Shaping an antibody interface against ribosomal protein bL25

The target is bL25 from Blochmannia, a protein of the large ribosomal subunit. The site is a surface of strands and adjoining loops, with a short helical stretch near the C-terminus.

Target sequence: MLIIKAILRTEIKKSITRKIRKNGGCPAVIYNKNKSPNINVQLSNKDLSHPENVHYFLKNNKVQILINNEFTITAKIQDVQYHPYKSNIIHIDFIHITTQSRS

The binder is an antibody Fv with a heavy chain (HC) and a light chain (LC).

Starting design: VH: QVQLQESGPGLVKPSQTLSLTCTVSAYSDSELIQDNWIRQHPGKGLEWIGYINNEGTTRYNPSLKSRVTISRDTSKNQFSLKLSSVTAADTAVYYCARTDQTGYLASWGQGTTLTVSS VL: DIQMTQSPSSLSASVGDRVTITCRASQNIYIFLAWYQQKPGKVPKPLIYSADSLHSGVPSRFSGSGSGTDFTLTISSLQPEDVATYFCHQYLSRPSTFGAGTKLELK

Predicted structure:
């Protein structure tokens, strides 16, 4: 399962997301069930554009997201937005997957 | 199953340095392990002291940072706490505990009581 | 530092009762909250992580809910062995911090 490094962000304004992209980052959002607050993060385009990782960014693929180099959560890819003229990713939506037993 | 066991002197005089050791039963394969020290004061709750991770990076509670050192001896499967210039306020039960990659304190030692008394 | 406020500080309940314990964070911690059980004279044991995920081996009568700042631990049908003090713990921000505890007793 692919591990994606992410840094929490508290600022969600458009000017901040443009700055993130300018500095080699990719803004992303992790949605939770039950109307919990969204977890806003930024990813590294270096990791996203790595040739070995390119094929993992498909809807419904499961990934682990390493938050602030401290701990992981499990999520699936909900949506990936690409630049219209380049092959780089400009935004990702994730859905948090609980690891709770269903029995 | 990871098991942790604290050891230490039980009694320390004021102004001395507390030194505790946690021995971990070796099953070391995770990249995202944090080994923590936590204390519980009499009649009060739990206080996180700090951790050391697999890479040797430490993080300390700011309230204790000037007095705390956490270190690891991988050859002995041990990590240690040193707390300098102790006072009666440092009297507590001290626990070692390990997180896995999920971030919560999944495994705890049995605790060791430390009393600071003249 | 993120303050964690538990309520009630103590409660008494009968075997079979539904028990609810709450925890409030002073700021948004998303889902990064755990619950621990500490029986008298014993070490704390993990019960819940990520707000609602059961630690391995924890009976299904325990459940967690909530996100953001407000969290709940529920015991659906109290058993005698559930007499303990319960602590919530946020692990999003350093220093990680604990609630003051809720002491649960049998009537």
């Amino acid at each position: 399962m692919l591990i994606i490094k992410a840094i929490l962000r508290t600022e969600i304004k458009k000017s901040i997301t443009r700055k993130i992209r300018k500095n080699g980052g990719c803004p992303a959002v992790i949605y939770n069930k039950n109307k919990s607050p969204n977890i806003n993060v930024q990813l590294s385009n270096k990791d996203l554009s790595h040739p070995e990782n390119v094929h993992y960014f498909l809807k419904n693929n499961k990934v682990q997201i390493l938050i602030n180099n401290e701990f992981t959560i499990t999520a699936k890819i909900q949506d990936v937005q690409y630049h219209p003229y380049k092959s780089n990713i400009i935004h990702i939506d994730f859905i948090h997957i609980t690891t709770q037993s269903r029995s | 199953q990871v098991q942790l066991q604290e050891s230490g002197p039980g009694l320390v005089k004021p102004s001395q340095t507390l030194s505790l050791t946690c021995t971990v039963s070796a099953y070391s394969d995770s990249e995202l392990i944090q080994d923590n020290w936590i204390r519980q004061h009499p009649g009060k709750g739990l206080e996180w002291i700090g951790y050391i991770n697999n890479e040797g990076t430490t993080r300390y509670n700011p309230s204790l940072k000037s007095r705390v050192t956490i270190s690891r001896d991988t050859s002995k499967n041990q990590f240690s706490l040193k707390l300098s210039s102790v006072t009666a306020a440092d009297t507590a039960v001290y626990y070692c505990a390990r997180t896995d990659q999920t971030g919560y304190l999944a495994s705890w030692g049995q605790g060791t009581t430390l009393t600071v008394s003249s | 530092d993120i303050q964690m406020t538990q309520s009630p500080s103590s409660l008494s309940a009968s075997v079979g009762d539904r028990v609810t314990i709450t925890c409030r964070a002073s700021q948004n911690i998303y889902i990064f909250l755990a619950w621990y059980q500490q029986k008298p004279g014993k070490v704390p044991k993990p019960l819940i992580y990520s707000a609602d995920s059961l630690h391995s081996g924890v009976p299904s009568r325990f459940s967690g809910s909530g996100s953001g700042t407000d969290f709940t631990l529920t015991i659906s049908s109290l058993q005698p062995e559930d007499v303990a003090t319960y602590f919530c713990h946020q692990y999003l921000s350093r220093p990680s911090t604990f609630g003051a505890g809720t002491k649960l007793e049998l009537k």

The structures here are computed, as is every verdict on whether binding strengthens, weakens or holds; nothing is measured. Numbering runs sequentially along each chain. Binder residues are marked HC or LC, and unmarked residues belong to the target.

At the start, E70 takes hydrogen bonds from HC Q34 and HC Y51 and forms salt bridges with HC R59 and LC R94. HC Q101 pairs backbones with T72, while LC F32 rests against I39, F71 and I73. Each mutant is built from, and compared with, the best design so far, called the baseline.

1. HC Q34E in CDR-H1 with HC A106G in CDR-H3 is expected to be a much weaker binder. HC Q34 hydrogen-bonds to E70 in the baseline, where HC A106 has no lasting contact, and the mutant cannot be placed reliably. A glutamate facing E70 would plausibly repel it, though the glycine could also loosen its loop. The baseline stays.

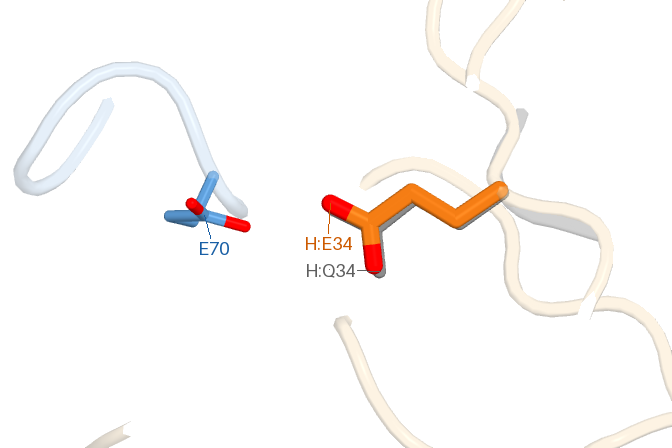
HC Q34E, overlaid on the baseline pose near E70, with the old side chain gray, the new one orange and the target blue. Each close-up shows one of several predicted models, with close polar atoms joined by dashes; a bond that most other predictions lack is treated as absent in the text.

2. LC Y30W in CDR-L1 and LC H55Y in CDR-L2 give what is expected to be a stronger binder. LC Y30 lies against N38 and I39, whereas the tryptophan covers L8, T10 and I39. LC position 55 has no persistent contact before or after, so the broader indole is a plausible explanation, though it is not tested alone. Elsewhere, HC Q101 gains a hydrogen bond to Q64 and LC L92 meets F71, while LC F32 leaves I39 and LC S67 loses its bond to S36. Both mutations enter the baseline.

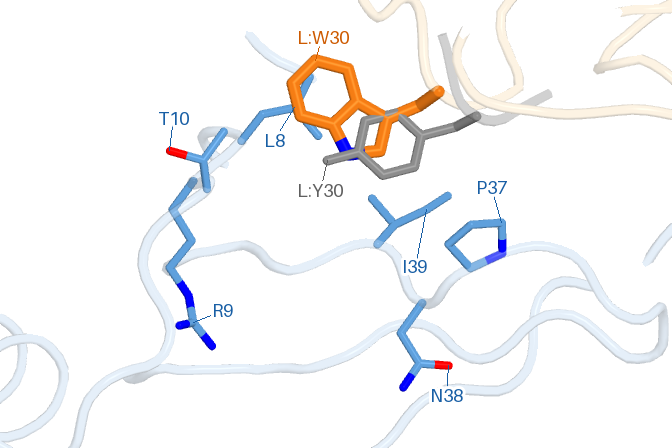
LC Y30W with target residues L8, T10, N38 and I39.

3. With HC S30L in CDR-H1 and LC I31L in CDR-L1, a much weaker binder is expected. In the baseline HC S30 is free of the target and LC I31 leans on I39; the mutant has no dependable placement. Leucine branches differently from isoleucine and might fit poorly there, but the contacts do not establish a cause. Neither mutation is kept.

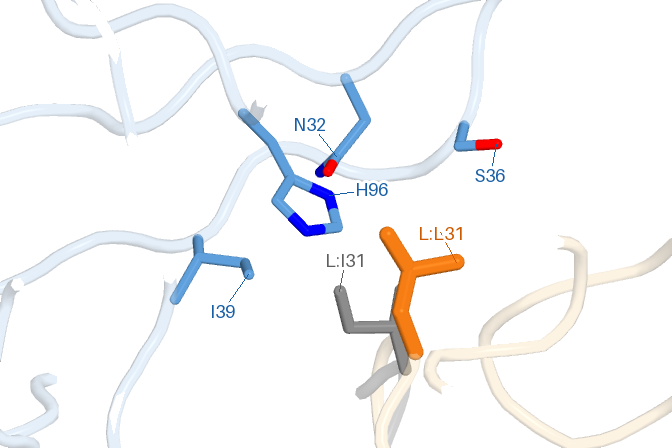
LC I31L beside N32, S36, I39 and H96.

4. The CDR-L2 pair LC S50W and LC S53Y is expected to make a far weaker binder. LC S50 has no regular partner, and LC S53 only grazes T98 and T99. No convincing complex emerges with the aromatics, perhaps because their combined bulk crowds this edge of the site. The baseline is unchanged.

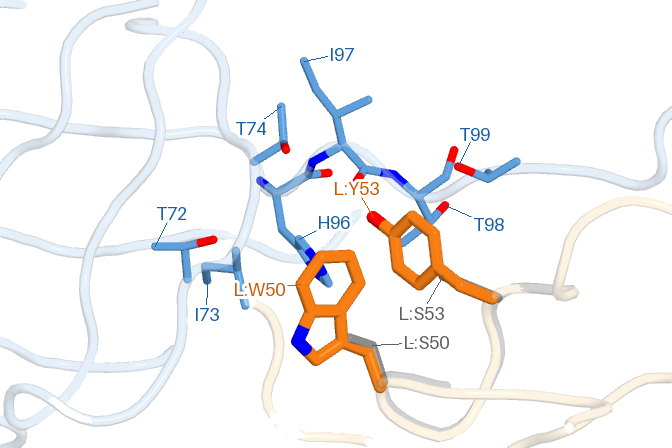
LC S50W and LC S53Y overlaid on the baseline pose near T74, H96, T98 and T99.

5. LC F32Y in CDR-L1 plus LC S53D in CDR-L2 is expected to be a much weaker binder. The baseline has LC F32 against F71 and LC S53 skimming T98 and T99, but the mutant's position is uncertain. Burying a hydroxyl or a carboxylate costs interactions with water, which could matter for either mutation. Both are dropped.

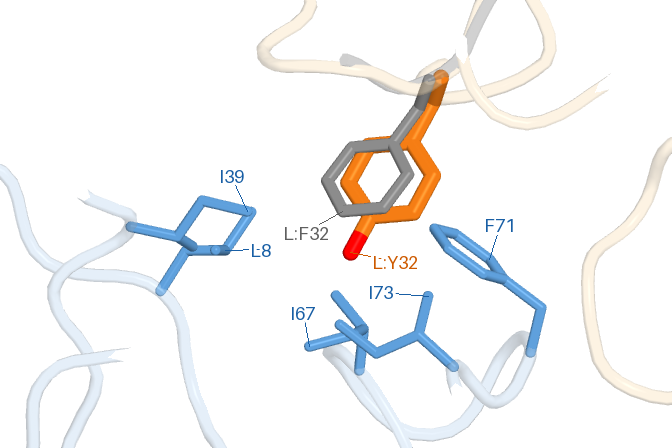
LC F32Y overlaid on the baseline pose among L8, I39, F71 and I73.

6. Combining LC S53L in CDR-L2 with LC R94Y in CDR-L3 is expected to give a far weaker binder. LC S53 makes only glancing contact, but LC R94 lies along E70 and forms a salt bridge with it. Tyrosine cannot supply that charge, a plausible cost, although the mutant yields no trustworthy structure to check. The baseline stands.

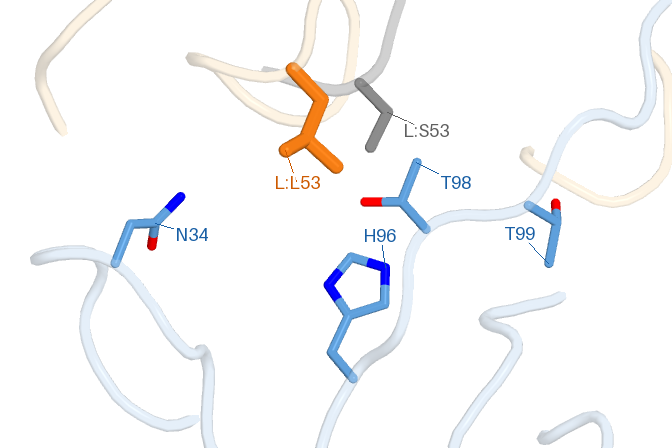
LC S53L near N34, H96, T98 and T99.

7. LC D52E and LC S53G, both in CDR-L2, leave expected binding about the same. The longer acid keeps the hydrogen bond to N34, and glycine still brushes T98, giving up only a faint contact with T99. The interface chemistry changes little, and the mutant is not carried forward.

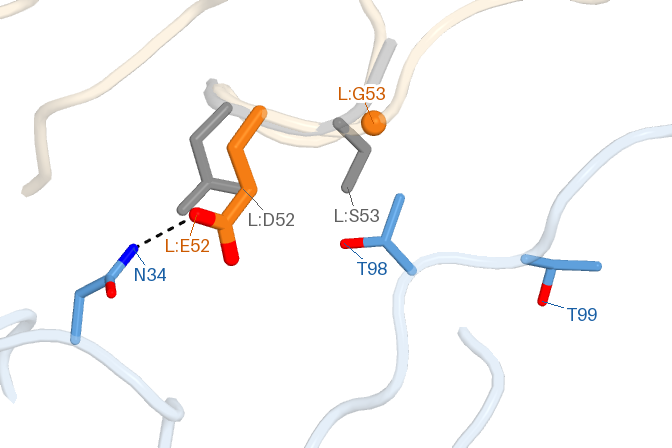
LC D52E and LC S53G with N34, T98 and T99.

8. The mutant carrying HC S30L in CDR-H1 and HC Q101D in CDR-H3 is expected to be a stronger binder. HC Q101 bonds to Q64 and T72; in a shifted pose, HC D101 pairs backbones with T74, lies against T98 and T99, and hydrogen-bonds to the side chain and backbone of T99. A short carboxylate is well suited to accepting such bonds. HC L30 reaches Q64, where serine had no contact, and HC E31 engages M1 and Q64. HC Y51 loses its bond to E70 and LC W30 leaves I39. The pair joins the baseline and shares the credit, showing that HC S30L, also in mutant 3, is not always harmful.

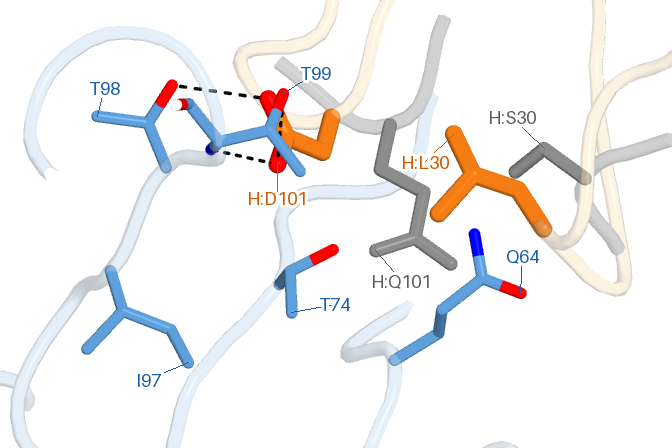
HC Q101D and HC S30L near Q64, T74, T98 and T99, with the old binder overlaid on the new pose.

9. A weaker binder is expected from LC S53Q and LC Y55S in CDR-L2. In the current pose, LC S53 hydrogen-bonds to N34 and LC Y55 rests on Q100. Glutamine merely skims N34 and T98, and the new serine seems too short to reach Q100. HC L30, LC I31 and LC F32 also lose some packing, although LC W30 regains I39. Neither mutation is retained.

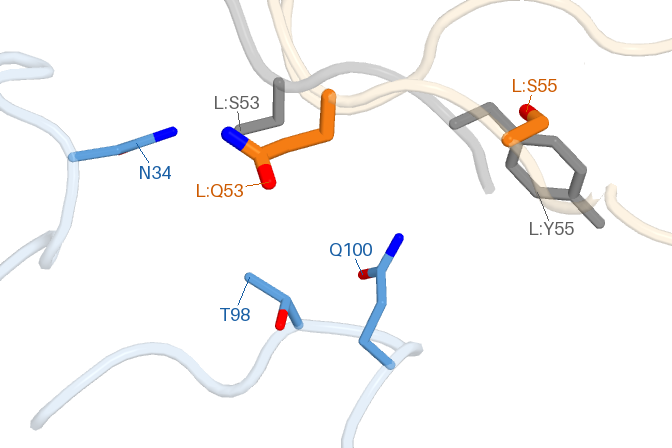
LC S53Q and LC Y55S beside N34, T98 and Q100.

10. HC Y51N in CDR-H2 with the reversion LC W30Y in CDR-L1 is expected to be a much weaker binder. HC position 51 loses a marginal contact with E70, and LC position 30 exchanges L8 and T10 for I39. The pose shifts, HC D101 bonds to T72, and CDR-H1 loses packing against M1, I3 and Q64. The tryptophan may help hold the orientation that CDR-H1 needs, though HC Y51N could contribute. The baseline stays.

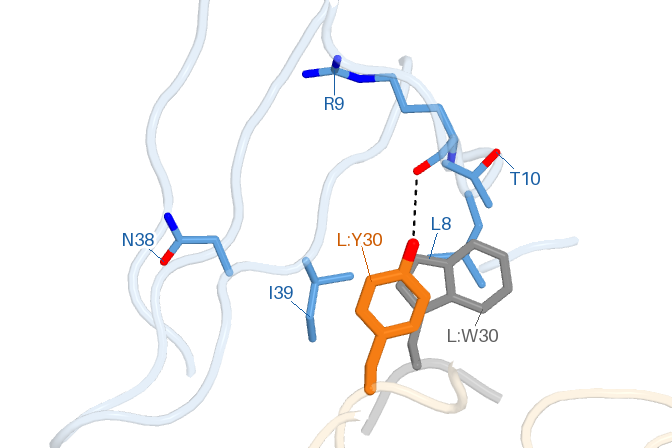
LC W30Y with L8, T10, N38 and I39.

11. LC W30S in CDR-L1 and LC S50Q in CDR-L2 are expected to produce a weaker binder. Serine hardly reaches L8, where tryptophan covers both L8 and T10. LC position 50 trades a backbone hydrogen bond to S36 for bonds to N32 and H96, and HC Y51 regains its bond to E70. These polar gains apparently fail to repay the lost packing, which extends to M1, S36 and T99. The mutant is set aside.

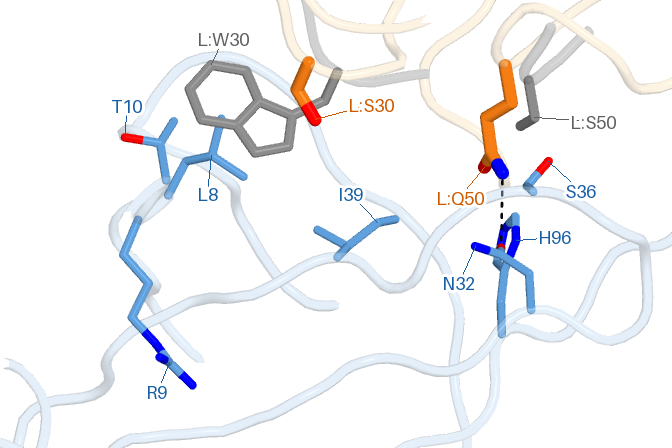
LC S50Q and LC W30S among L8, T10, N32, S36 and H96.

12. For HC R59H in CDR-H2 with LC W30M in CDR-L1, the expectation is a far weaker binder. The original residues supply a salt bridge to E70 and cover L8 and T10, and the mutant finds no reliable arrangement. Histidine is short and mostly neutral, while methionine lacks a broad, rigid face, so either could be responsible. The baseline holds.

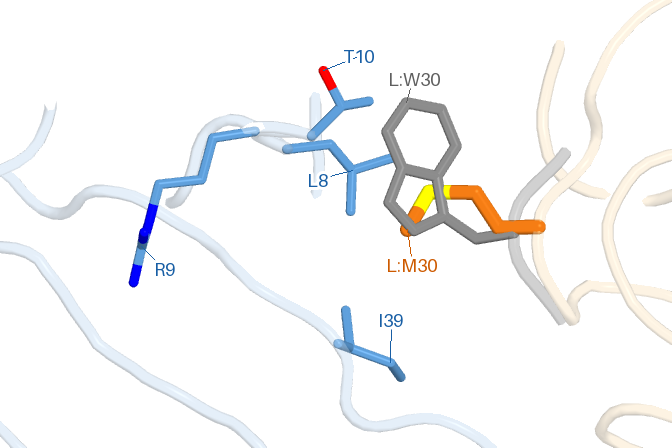
LC W30M near L8, R9, T10 and I39.

13. HC T102S in CDR-H3 with LC D52E in CDR-L2 is expected to be a stronger binder. HC T102 sits against T98, whereas serine hydrogen-bonds to H96; losing the methyl may free the hydroxyl to turn toward the imidazole. LC position 52 gives up its hydrogen bonds to S36 for light contact with N34, K35 and S36. With bonds both gained and lost, the contacts only partly explain the result. Both mutations pass into the baseline.

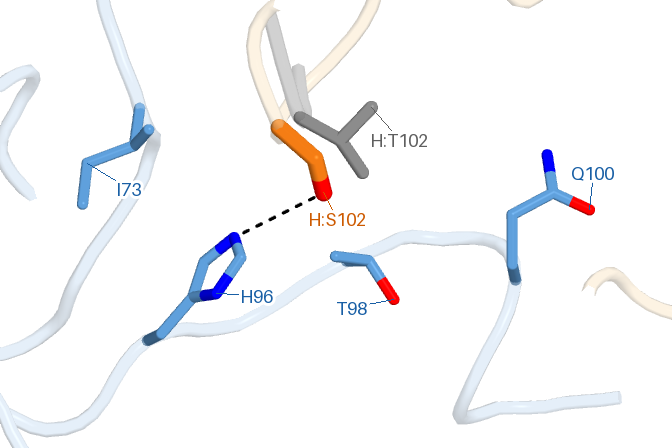
HC T102S with I73, H96, T98 and Q100.

14. Introducing HC E31F in CDR-H1 and LC S53L in CDR-L2 is expected to yield a weaker binder. HC E31 bonds to the M1 backbone and, through its own backbone, to Q64, while touching M1 and I3. Phenylalanine keeps only I3. LC L53 meets T98 but cannot preserve serine's bond to N34. The pose shifts, restoring bonds to E70 and T72 while HC L30 and HC L32 leave Q64, apparently a poor exchange. Both mutations are discarded.

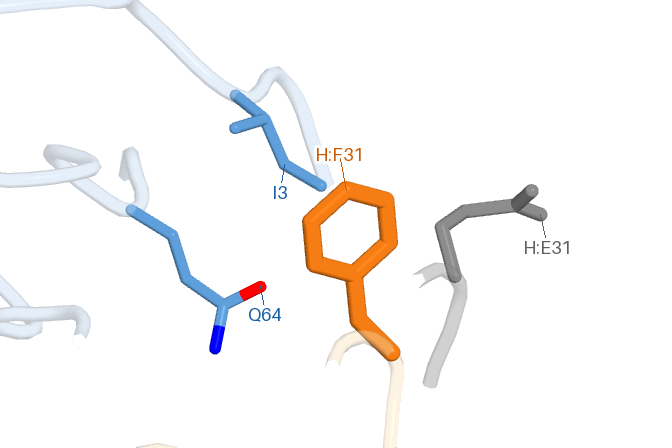
HC E31F near I3 and Q64, with the old binder overlaid on the new pose.

15. HC R59K in CDR-H2 and LC S53R in CDR-L2 give a binder of about equal expected strength. Lysine preserves the salt bridge to E70, suggesting that positive charge is what counts there. LC position 53 swaps its bond to N34 for packing against H96 and a bond to that residue's backbone. The exchanges seem to balance, and the baseline is retained.

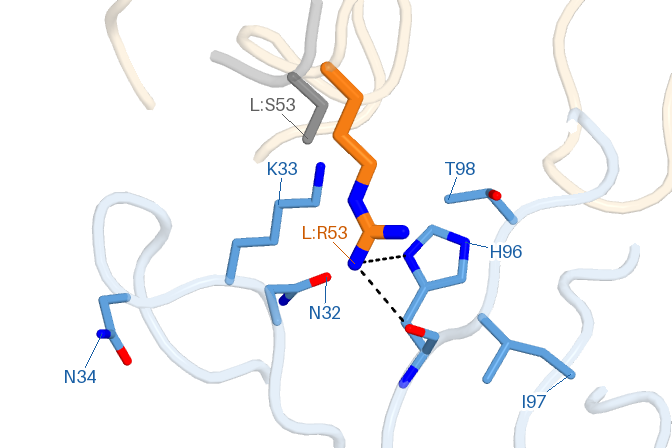
LC S53R beside N32, N34, H96 and T98.

16. The reversion LC Y55H in CDR-L2, together with LC Y91R in CDR-L3, is expected to be a weaker binder. Local contacts do not explain this: histidine stays against Q100 and adds a hydrogen bond, and arginine still lies on F71. The cost may arise elsewhere, since HC R59 loses its salt bridge to E70 and HC S102 its bond to H96, even as HC Y51 and HC Y104 gain contacts. Neither mutation is kept.

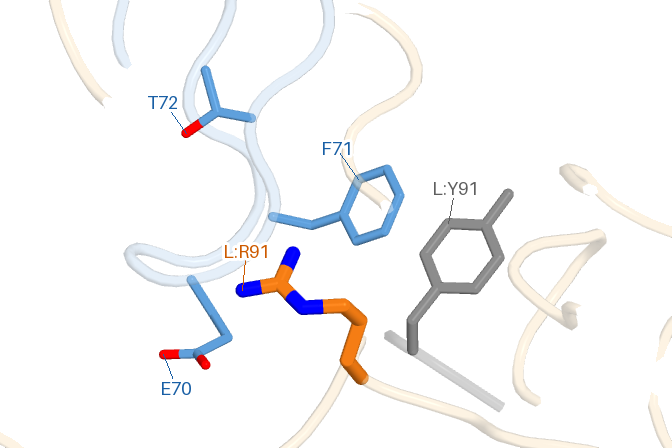
LC Y91R with E70, F71 and T72.

17. A much weaker binder is expected with HC L30W in CDR-H1 and LC Y55W in CDR-L2. HC L30 fits against M1 and Q64, and LC Y55 against Q100. Both tryptophans leave those partners for the target's R102, which HC W30 scarcely reaches. Bonds from HC L32 to Q64 and LC S53 to N34 also disappear, suggesting that the added bulk unseats neighboring residues. The baseline stands.

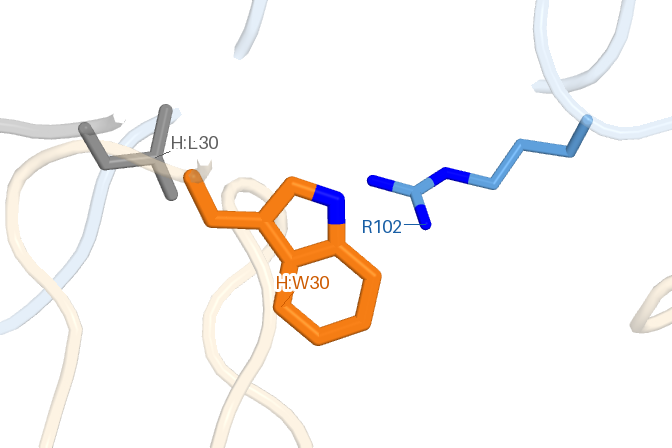
HC L30W near the target's R102, with the old binder overlaid on the new pose.

18. LC F32L in CDR-L1 with LC L92I in CDR-L3 is expected to be a weaker binder. LC F32 spans L8, I39 and F71, but leucine retains only F71. LC L92 nestles against L8 and F71, whereas isoleucine just brushes these and I39, and the binder adopts a different pose. All these side chains are hydrophobic, so size and shape probably matter here. The mutant is not adopted.

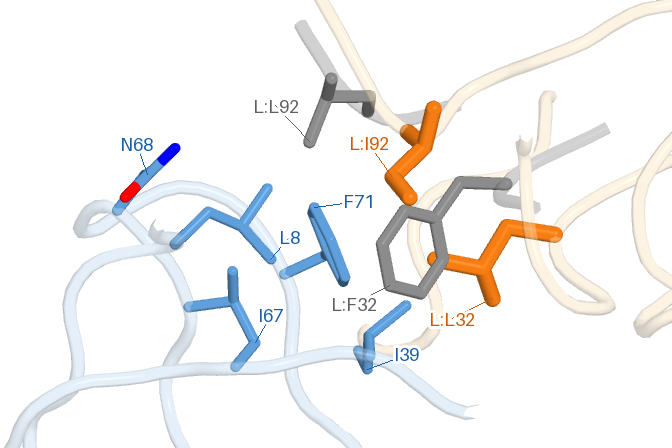
LC L92I and LC F32L among L8, I39, I67 and F71.

The best design is mutant 13, carrying HC S30L, HC Q101D, HC T102S, LC Y30W, LC D52E and LC H55Y. It is expected to be a much stronger binder than the starting design, and its interface is predicted with confidence.

Final design: VH: QVQLQESGPGLVKPSQTLSLTCTVSAYSDLELIQDNWIRQHPGKGLEWIGYINNEGTTRYNPSLKSRVTISRDTSKNQFSLKLSSVTAADTAVYYCARTDDSGYLASWGQGTTLTVSS VL: DIQMTQSPSSLSASVGDRVTITCRASQNIWIFLAWYQQKPGKVPKPLIYSAESLYSGVPSRFSGSGSGTDFTLTISSLQPEDVATYFCHQYLSRPSTFGAGTKLELK

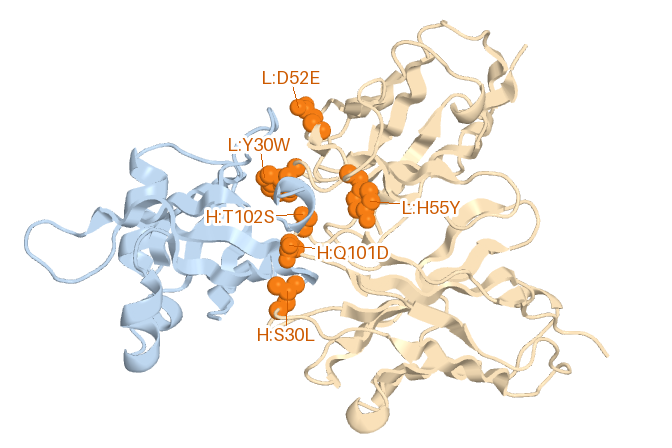
The whole final complex, with the target pale blue, the binder pale orange and side chains that differ from the start as orange spheres.

Because the mutations come in pairs, lessons about single positions remain inferences. The predictions favor well-fitted hydrophobic side chains over L8, T10, I39 and F71, supplied by LC W30, LC I31, LC F32, LC Y91 and LC L92. At E70 they favor a positive partner, arginine or lysine at HC position 59, with HC Q34 and LC R94 donating hydrogen bonds to the target backbone. Short polar residues, HC D101 and HC S102, suit the surface around T74, H96 and T99. At the edges, HC L30, HC E31 and HC L32 combine packing with hydrogen bonds around M1, I3 and Q64, while LC Y55 covers Q100.

The predictions argue against putting an acid opposite E70, removing the positive charges beside it, or shrinking LC W30. They also disfavor the mutants with bulky aromatics at HC positions 30 and 31 or with extra aromatic bulk at LC positions 50 and 53. Even conservative swaps over the hydrophobic patch deserve caution, since this surface appears to reward shape as well as hydrophobicity.